Shaping a minibinder against a Bacillaceae ABM domain-containing protein

The surface this binder covers spans a helical stretch, a neighbouring strand and nearby loops of an ABM domain-containing protein from Bacillaceae. It mixes hydrophobic side chains with polar and positively charged ones.

Target sequence: MFVNQVIFEGAVDAQDKIINKVKHTMEELTDVAGLHSAECWNKDTKKSDTVAYAIVTKWDQKADFVAWISRESHVAEHRAMRKEKKDKDQAPVMTKTLLQYEEASFA

Starting binder, 77 residues: QDQDFSGAEDPEEVLAAFYAELRREGASERTRDRYWDALMAHLTRLQGRLSEDAIIDRLAEEANRLLRRFRRRKAAQ

Backbone model:
């Protein structure tokens, strides 16, 4: 088992954009080879002016996760489209934190 | 030739673009995994210390450094 956790966090003013990114990511996790489970959690930020969501994915192997992230990006096409949009929007509305875990063994 | 990662919205997109470029340039799965791990280790060192934009920029720089290393090793074979 390999676990990837991604946390999207930002100001409450950006809540709709954060939720839309989270929903889109969960849709991309449909019917994925080697995906054991995908869960979405509302993370307590301890602050009333911020929102955060975590997506926790469990994979049969690390290679399955790496294949998914590399395949879903289709990077050249997405980059060209996002570059055009990003030239008009200078500030990121959310931050993304990645945490990765392997199964613990206590022998 | 350096790759243009300037369109990335987050560090994950840089990682994906980096892996795809290694594949396109003929890197084996074992080689792609080694280079992925090196770039992930770099990302881990940056998280919590810098803004996301700064992390993306630093990660893109390291991705291109690793690509130049791969190309040099490929050319030497």

All structures, and all verdicts on whether binding rises, falls or holds, are computed rather than measured. Each candidate carries mutations in the binder and is compared with the parent sequence, the best design so far. Only a candidate that comes out ahead replaces the parent.

What does p.Asp4Ala do? Predicted binding is essentially unchanged. Neither aspartate nor alanine makes a lasting contact with the target from this loop position, so the charge appears dispensable.

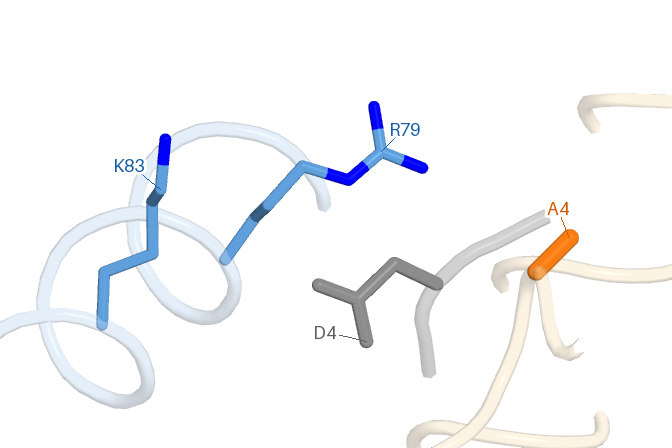
Binder mutation p.Asp4Ala, with the old side chain in gray, the new one in orange and target residues Arg79 and Lys83 in blue. Only one of the repeated predictions is pictured each time, with dashes for its possible hydrogen bonds; a bond that most other predictions lack is treated as absent in the text.

How does p.Asp37Gln fare? It ranks about level with the parent. In binder helix 2, a salt bridge to target Lys62 gives way to a glancing contact, while binder Glu9 gains a salt bridge to target Arg82. One may offset the other.

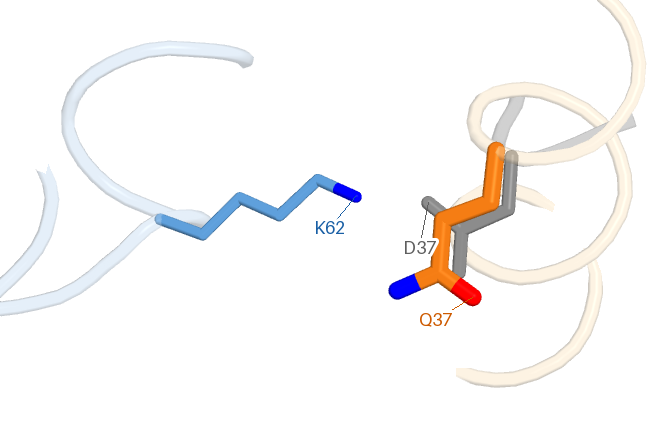
Mutation p.Asp37Gln with target Lys62.

What follows from p.Ala16Gly + p.Trp36Tyr? The candidate outperforms the parent in silico, and both mutations are kept. In helix 1, Ala16 rested against target Ile69, whereas the Gly16 backbone hydrogen-bonds to target Ser70. In helix 2, Trp36 lay against target Val66 and Ile69. Tyr36 meets target Lys62 and Val66 and hydrogen-bonds to Gln100.

The binder shifts, adding contacts from its Ser6, Asp33 and Gln47 to target Arg82, Lys62 and Leu98, respectively. Smaller side chains may let it settle differently, but neither mutation can be credited alone.

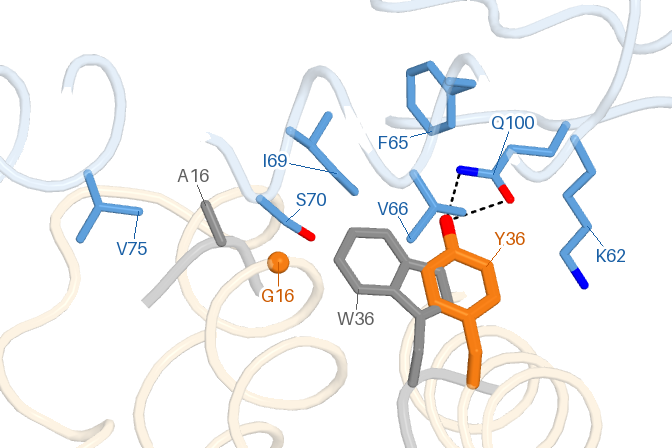
Mutations p.Ala16Gly + p.Trp36Tyr with target Lys62, Val66, Ile69, Ser70 and Gln100.

What is the effect of p.Asp10Glu? Predicted binding is improved, giving a new parent sequence. This loop residue keeps its salt bridge to target Lys96 and adds another to Lys21, plus a hydrogen bond to His78. The extra methylene probably brings the carboxylate within reach of more partners.

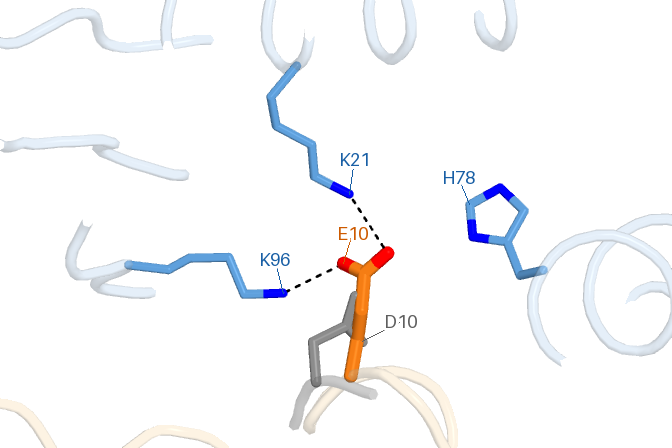
Mutation p.Asp10Glu with target Lys21, His78 and Lys96.

How does p.Ala8Asp + p.Pro11Tyr + p.Asp53Tyr compare? The prediction hardly moves. Position 8 stays out of contact. Where Pro11 grazed target Lys96, Tyr11 hydrogen-bonds to its backbone and lies against Lys96 and Leu98. Position 53, previously free, now meets target Gln90, Ala91 and Pro92. However, the binder shifts and its Tyr36 loses packing against target Gln100. Added contacts need not bring a net gain.

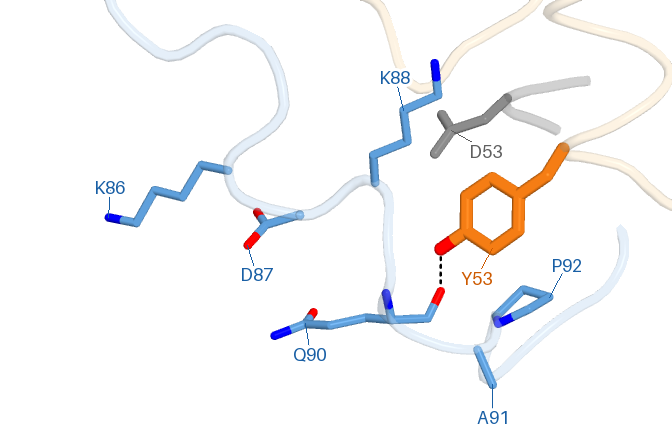
Mutation p.Asp53Tyr with target Gln90, Ala91 and Pro92.

What happens with p.Leu43Ala + p.Asp53Glu? The candidate comes out far behind in the prediction. Leu43 in helix 2 rested on target Leu98, which alanine does not reach, while position 53 has no stable contact with either acid. Lost hydrophobic packing is the likelier cause, though the mutations are not separated.

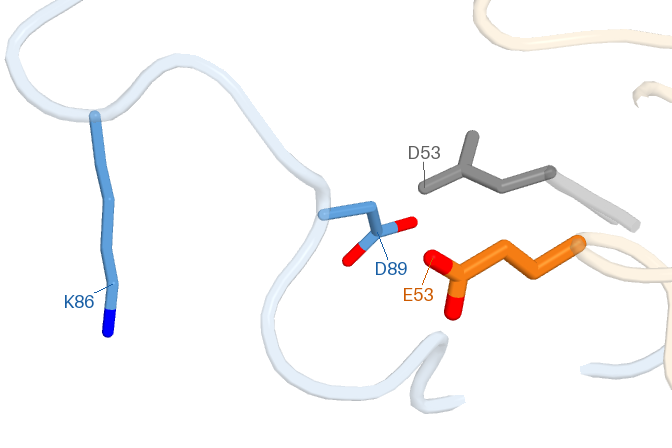
Mutation p.Asp53Glu with target Lys86 and Asp89.

Where does p.Asp33Leu lead? The modelled interface improves, and leucine is carried forward. This helix 2 position trades a salt bridge with target Lys62 for packing against Lys62 and Ala63, suggesting that the lysine's hydrocarbon stem is a useful nonpolar surface. As the binder repositions, its Glu12 packs against target Lys96 in place of Ile69, and its Tyr36 loses packing against target Gln100.

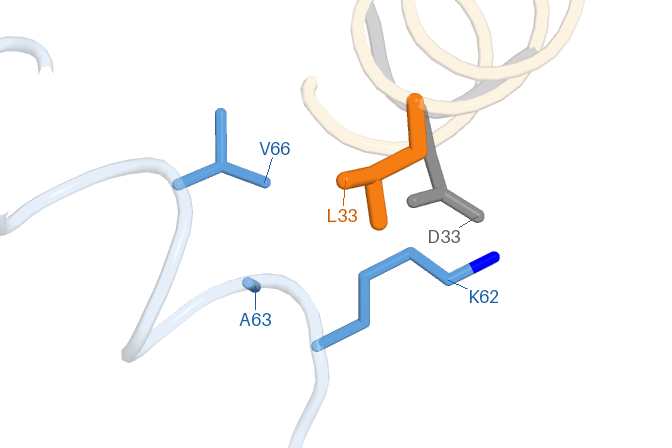
Mutation p.Asp33Leu with target Lys62, Ala63 and Val66, the old binder overlaid on the new pose.

What comes of p.Gln3Tyr + p.Asp4Asn + p.Ala8Leu? Predicted binding stays about the same. Position 3 remains free, position 4 loses a faint contact with target Arg79, and position 8 brushes target Arg79 instead of His78. These loop residues seem too peripheral to matter much.

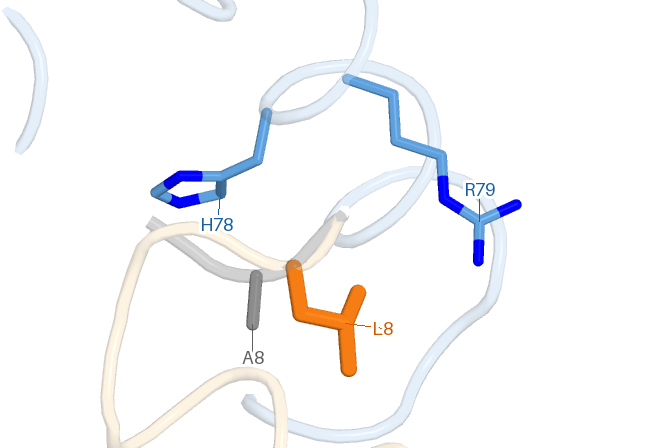
Mutation p.Ala8Leu with target His78 and Arg79.

How does p.Glu52Gln perform? It comes out ahead in the prediction and joins the parent sequence. Glu52 in helix 3 only skimmed target Lys96, and glutamine skims Thr95 and Lys96, so the contacts do not explain the gain. An amide, which can donate as well as accept hydrogen bonds, may suit the target strand better.

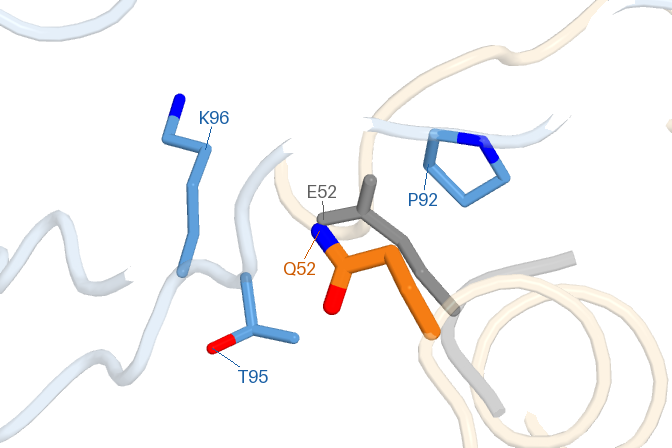
Mutation p.Glu52Gln with target Pro92, Thr95 and Lys96.

What results from p.Glu9Asp + p.Tyr36Asp + p.Leu43His? Predicted binding is sharply reduced. In the parent, Glu9 lies against target Arg82, Tyr36 engages target Lys62, Val66 and Gln100, and Leu43 meets target Leu98. The candidate cannot be placed reliably, so its contacts are unknown. Making two packing residues in helix 2 more polar is a plausible cause.

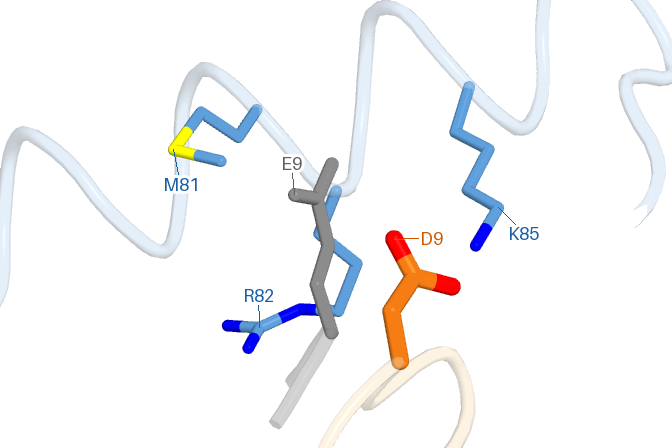
Mutation p.Glu9Asp with target Met81, Arg82 and Lys85.

What does p.Tyr36Glu do alone? It underperforms by a wide margin in silico. Glutamate still touches target Val66 but gives up the packing against Lys62 and the hydrogen bond to Gln100. Binder Gly16 also loses its bond to target Ser70. A flexible, charged side chain appears a poor substitute for an aromatic ring here, even with a lysine nearby.

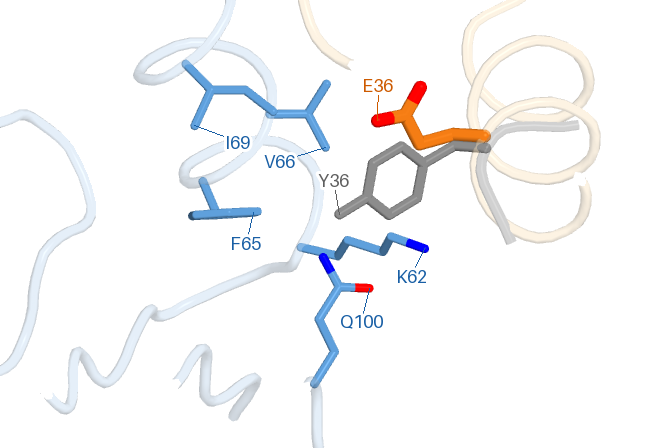
Mutation p.Tyr36Glu with target Lys62, Val66 and Gln100.

How does p.Glu10Leu turn out? Predicted binding is reduced. Leucine preserves packing against target Lys96 but cannot form the salt bridges to Lys21 and Lys96. Binder Leu33 gains contact with target Val66, apparently too little to make up for the missing negative charge.

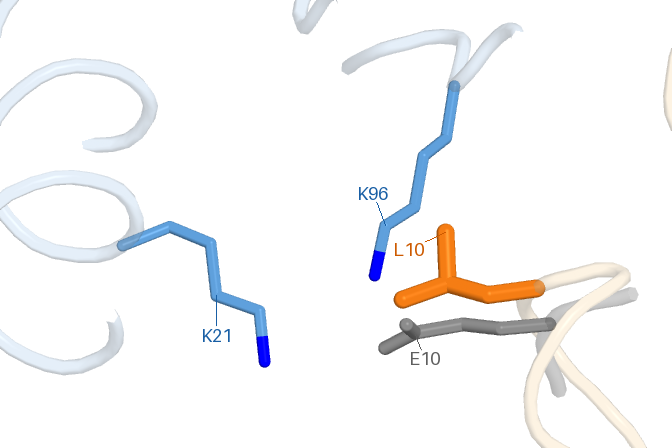
Mutation p.Glu10Leu with target Lys21 and Lys96.

What about p.Glu13Asp + p.Arg24Met + p.Glu29Asp? This candidate comes out behind in the prediction. The original residues, in helices 1 and 2, lightly touched target Ser73, His74 and Ala63, respectively, and their replacements hold no stable contact. Small losses may add up, but such faint contacts leave the cause uncertain.

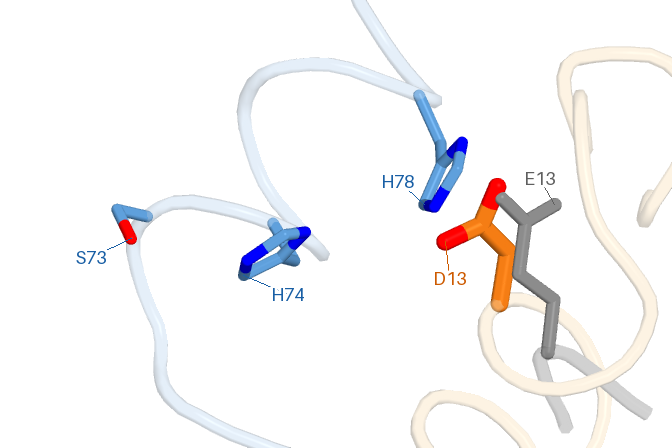
Mutation p.Glu13Asp with target Ser73, His74 and His78.

How does p.Gly7Glu + p.Glu10Asp + p.Met40Phe rank? It outperforms the parent in silico, and all three mutations are kept. Gly7 only grazed target Arg82, while Glu7 forms a backbone hydrogen bond to it. Asp10 retains packing and a salt bridge with target Lys96 but loses Lys21. Phe40 in helix 2 covers target Leu98 and Gln100 as methionine did, perhaps more snugly.

Elsewhere, binder Glu12 gains packing against target Ile69 and Leu98, and binder Tyr19 against target Ser70. Binder Gly16 loses its bond to that serine, and binder Gln47 its packing against target Leu98. Since glutamate earlier beat aspartate at position 10, the other mutations may be outweighing a cost there.

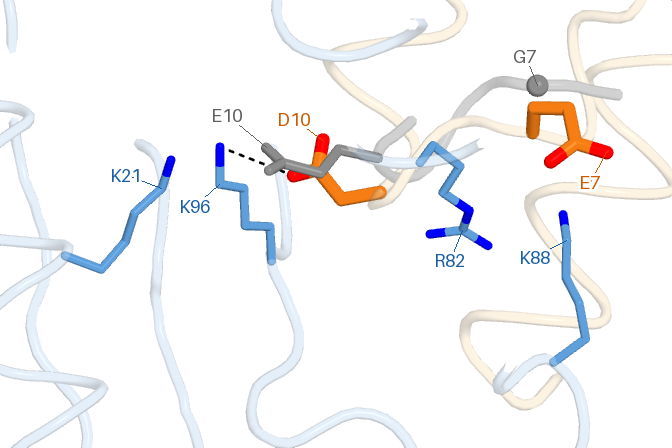
Mutations p.Gly7Glu + p.Glu10Asp with target Lys21, Arg82, Lys88 and Lys96.

What does p.Ala20Gly bring? Predicted binding is about unchanged. Both residues merely brush target Ser70 from helix 1. Binder Glu9 loses packing against target Arg82, and binder Arg23 loses a hydrogen bond to the target's Ser70 backbone, without evident cost.

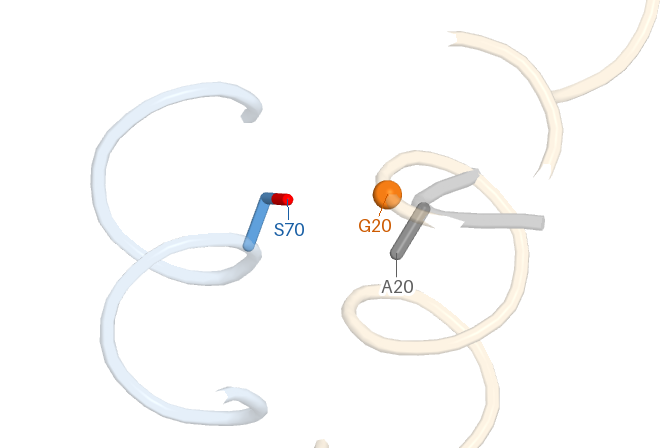
Mutation p.Ala20Gly with target Ser70.

What is the outcome of p.Glu9Arg + p.Phe40Val + p.Gln52Met? The modelled interface deteriorates. Arg9 keeps contact with target Arg82 and adds Met81, but brings a positive charge near target Lys21. The smaller Val40 reaches target Gln100 but no longer Leu98. Gln52, which in this parent hydrogen-bonds to the backbone of target Met94 and Lys96, becomes a methionine that only packs against target Pro92, Thr95 and Lys96. Any of the three could contribute.

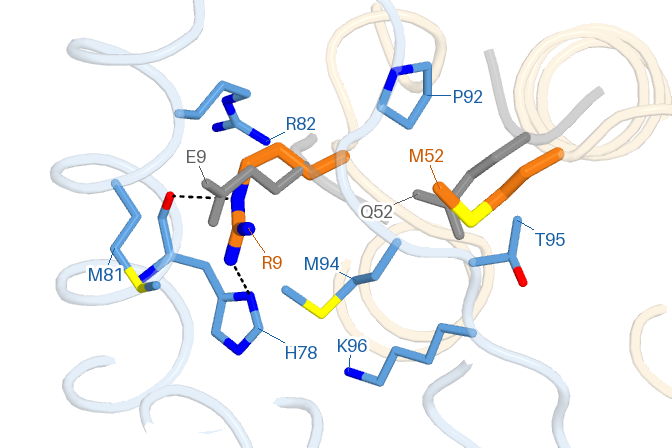
Mutations p.Glu9Arg + p.Gln52Met with target Met81, Arg82, Pro92, Met94, Thr95 and Lys96.

Where does p.Glu9Lys + p.Leu33Phe + p.Gln52Glu stand? It falls far behind in the prediction. Lys9 leaves target Arg82 for His78 and sits near the like-charged Lys21. Phe33 keeps target Lys62 and Ala63 but loses Val66, and Glu52 forfeits the hydrogen bonds to the target backbone.

The binder shifts, regaining the bond from its Gly16 to target Ser70 but losing packing at its Asp10, Glu12 and Tyr19. Its Asp37 also approaches target Glu102. Repulsion and lost contacts probably combine, with no single mutation isolated.

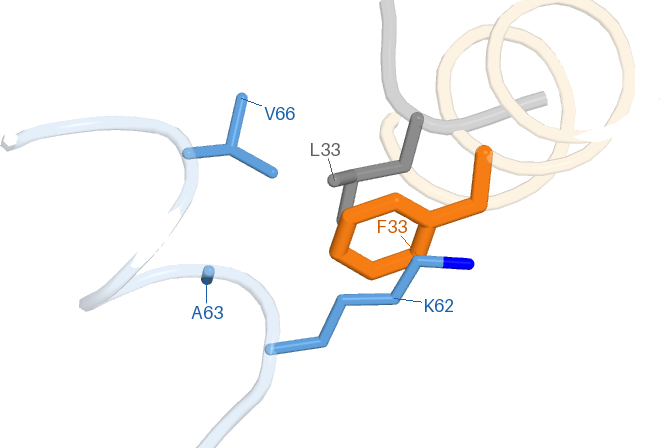
Mutation p.Leu33Phe with target Lys62, Ala63 and Val66.

How does p.Ala17Ile compare? It roughly ties with the parent in silico. Alanine made no lasting contact from helix 1, and isoleucine only just reaches target Ser73, so the added bulk seems to find little to cover.

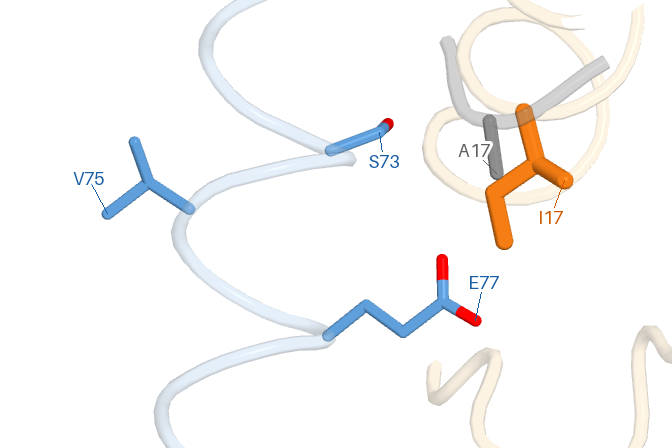
Mutation p.Ala17Ile with target Ser73, Val75 and Glu77.

What happens with p.Tyr36Arg + p.Phe40Leu + p.Gln47Arg? Predicted binding is greatly reduced. In the parent, Tyr36 and Phe40 together cover target Lys62, Val66, Leu98 and Gln100, while binder Gln47 lies against target Thr97 and hydrogen-bonds to the Leu98 backbone. No dependable arrangement emerges for the candidate. Removing both rings while adding positive charges beside a lysine-bearing surface may be responsible.

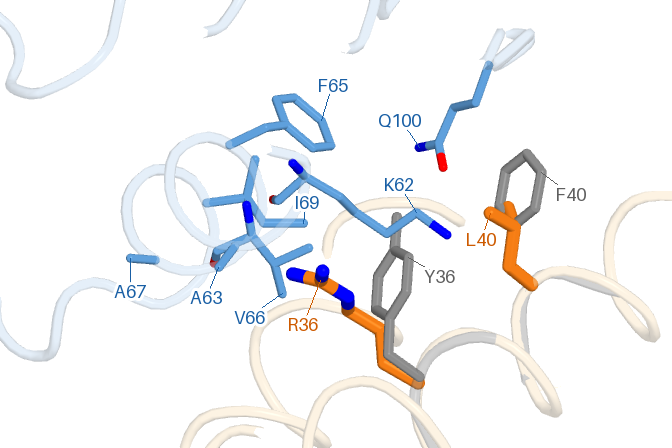
Mutations p.Tyr36Arg + p.Phe40Leu overlaid on the parent's pose, with target Lys62, Val66, Ile69 and Gln100.

The best design overall is the start plus p.Gly7Glu + p.Ala16Gly + p.Asp33Leu + p.Trp36Tyr + p.Met40Phe + p.Glu52Gln, with position 10 back at aspartate. It far outperforms the start in silico, and its interface is predicted with confidence.

Final sequence: QDQDFSEAEDPEEVLGAFYAELRREGASERTRLRYYDALFAHLTRLQGRLSQDAIIDRLAEEANRLLRRFRRRKAAQ

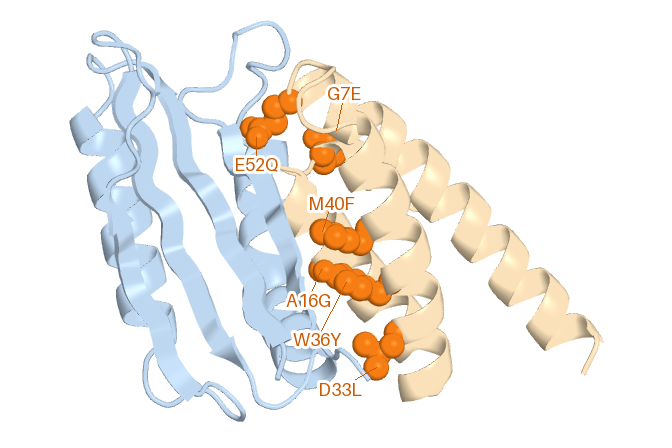
The whole final complex, with the target in pale blue, the binder in pale orange and side chains that differ from the start as orange spheres.

Against this target, the predictions favor a largely nonpolar face on binder helix 2. Leucine at 33 covers target Lys62, Ala63 and Val66, and tyrosine at 36 combines ring packing with a hydrogen bond to target Gln100. Large hydrophobic residues at 40 and 43 appear to suit the area around target Leu98, although that evidence comes from combined mutations. From helix 1, Glu12 and Tyr19 add packing against target Val66, Ile69, Ser70 and Leu98.

Around this patch, the predictions favor an acidic residue at binder position 10 facing target Lys96, and glutamines at 47 and 52 that hydrogen-bond to the target backbone. They argue against a charge at 36, loss of the acid at 10 and glutamate at 52. Less certainly, they also disfavor small side chains at 40 or 43 and a positive charge at binder position 9, close to target Lys21.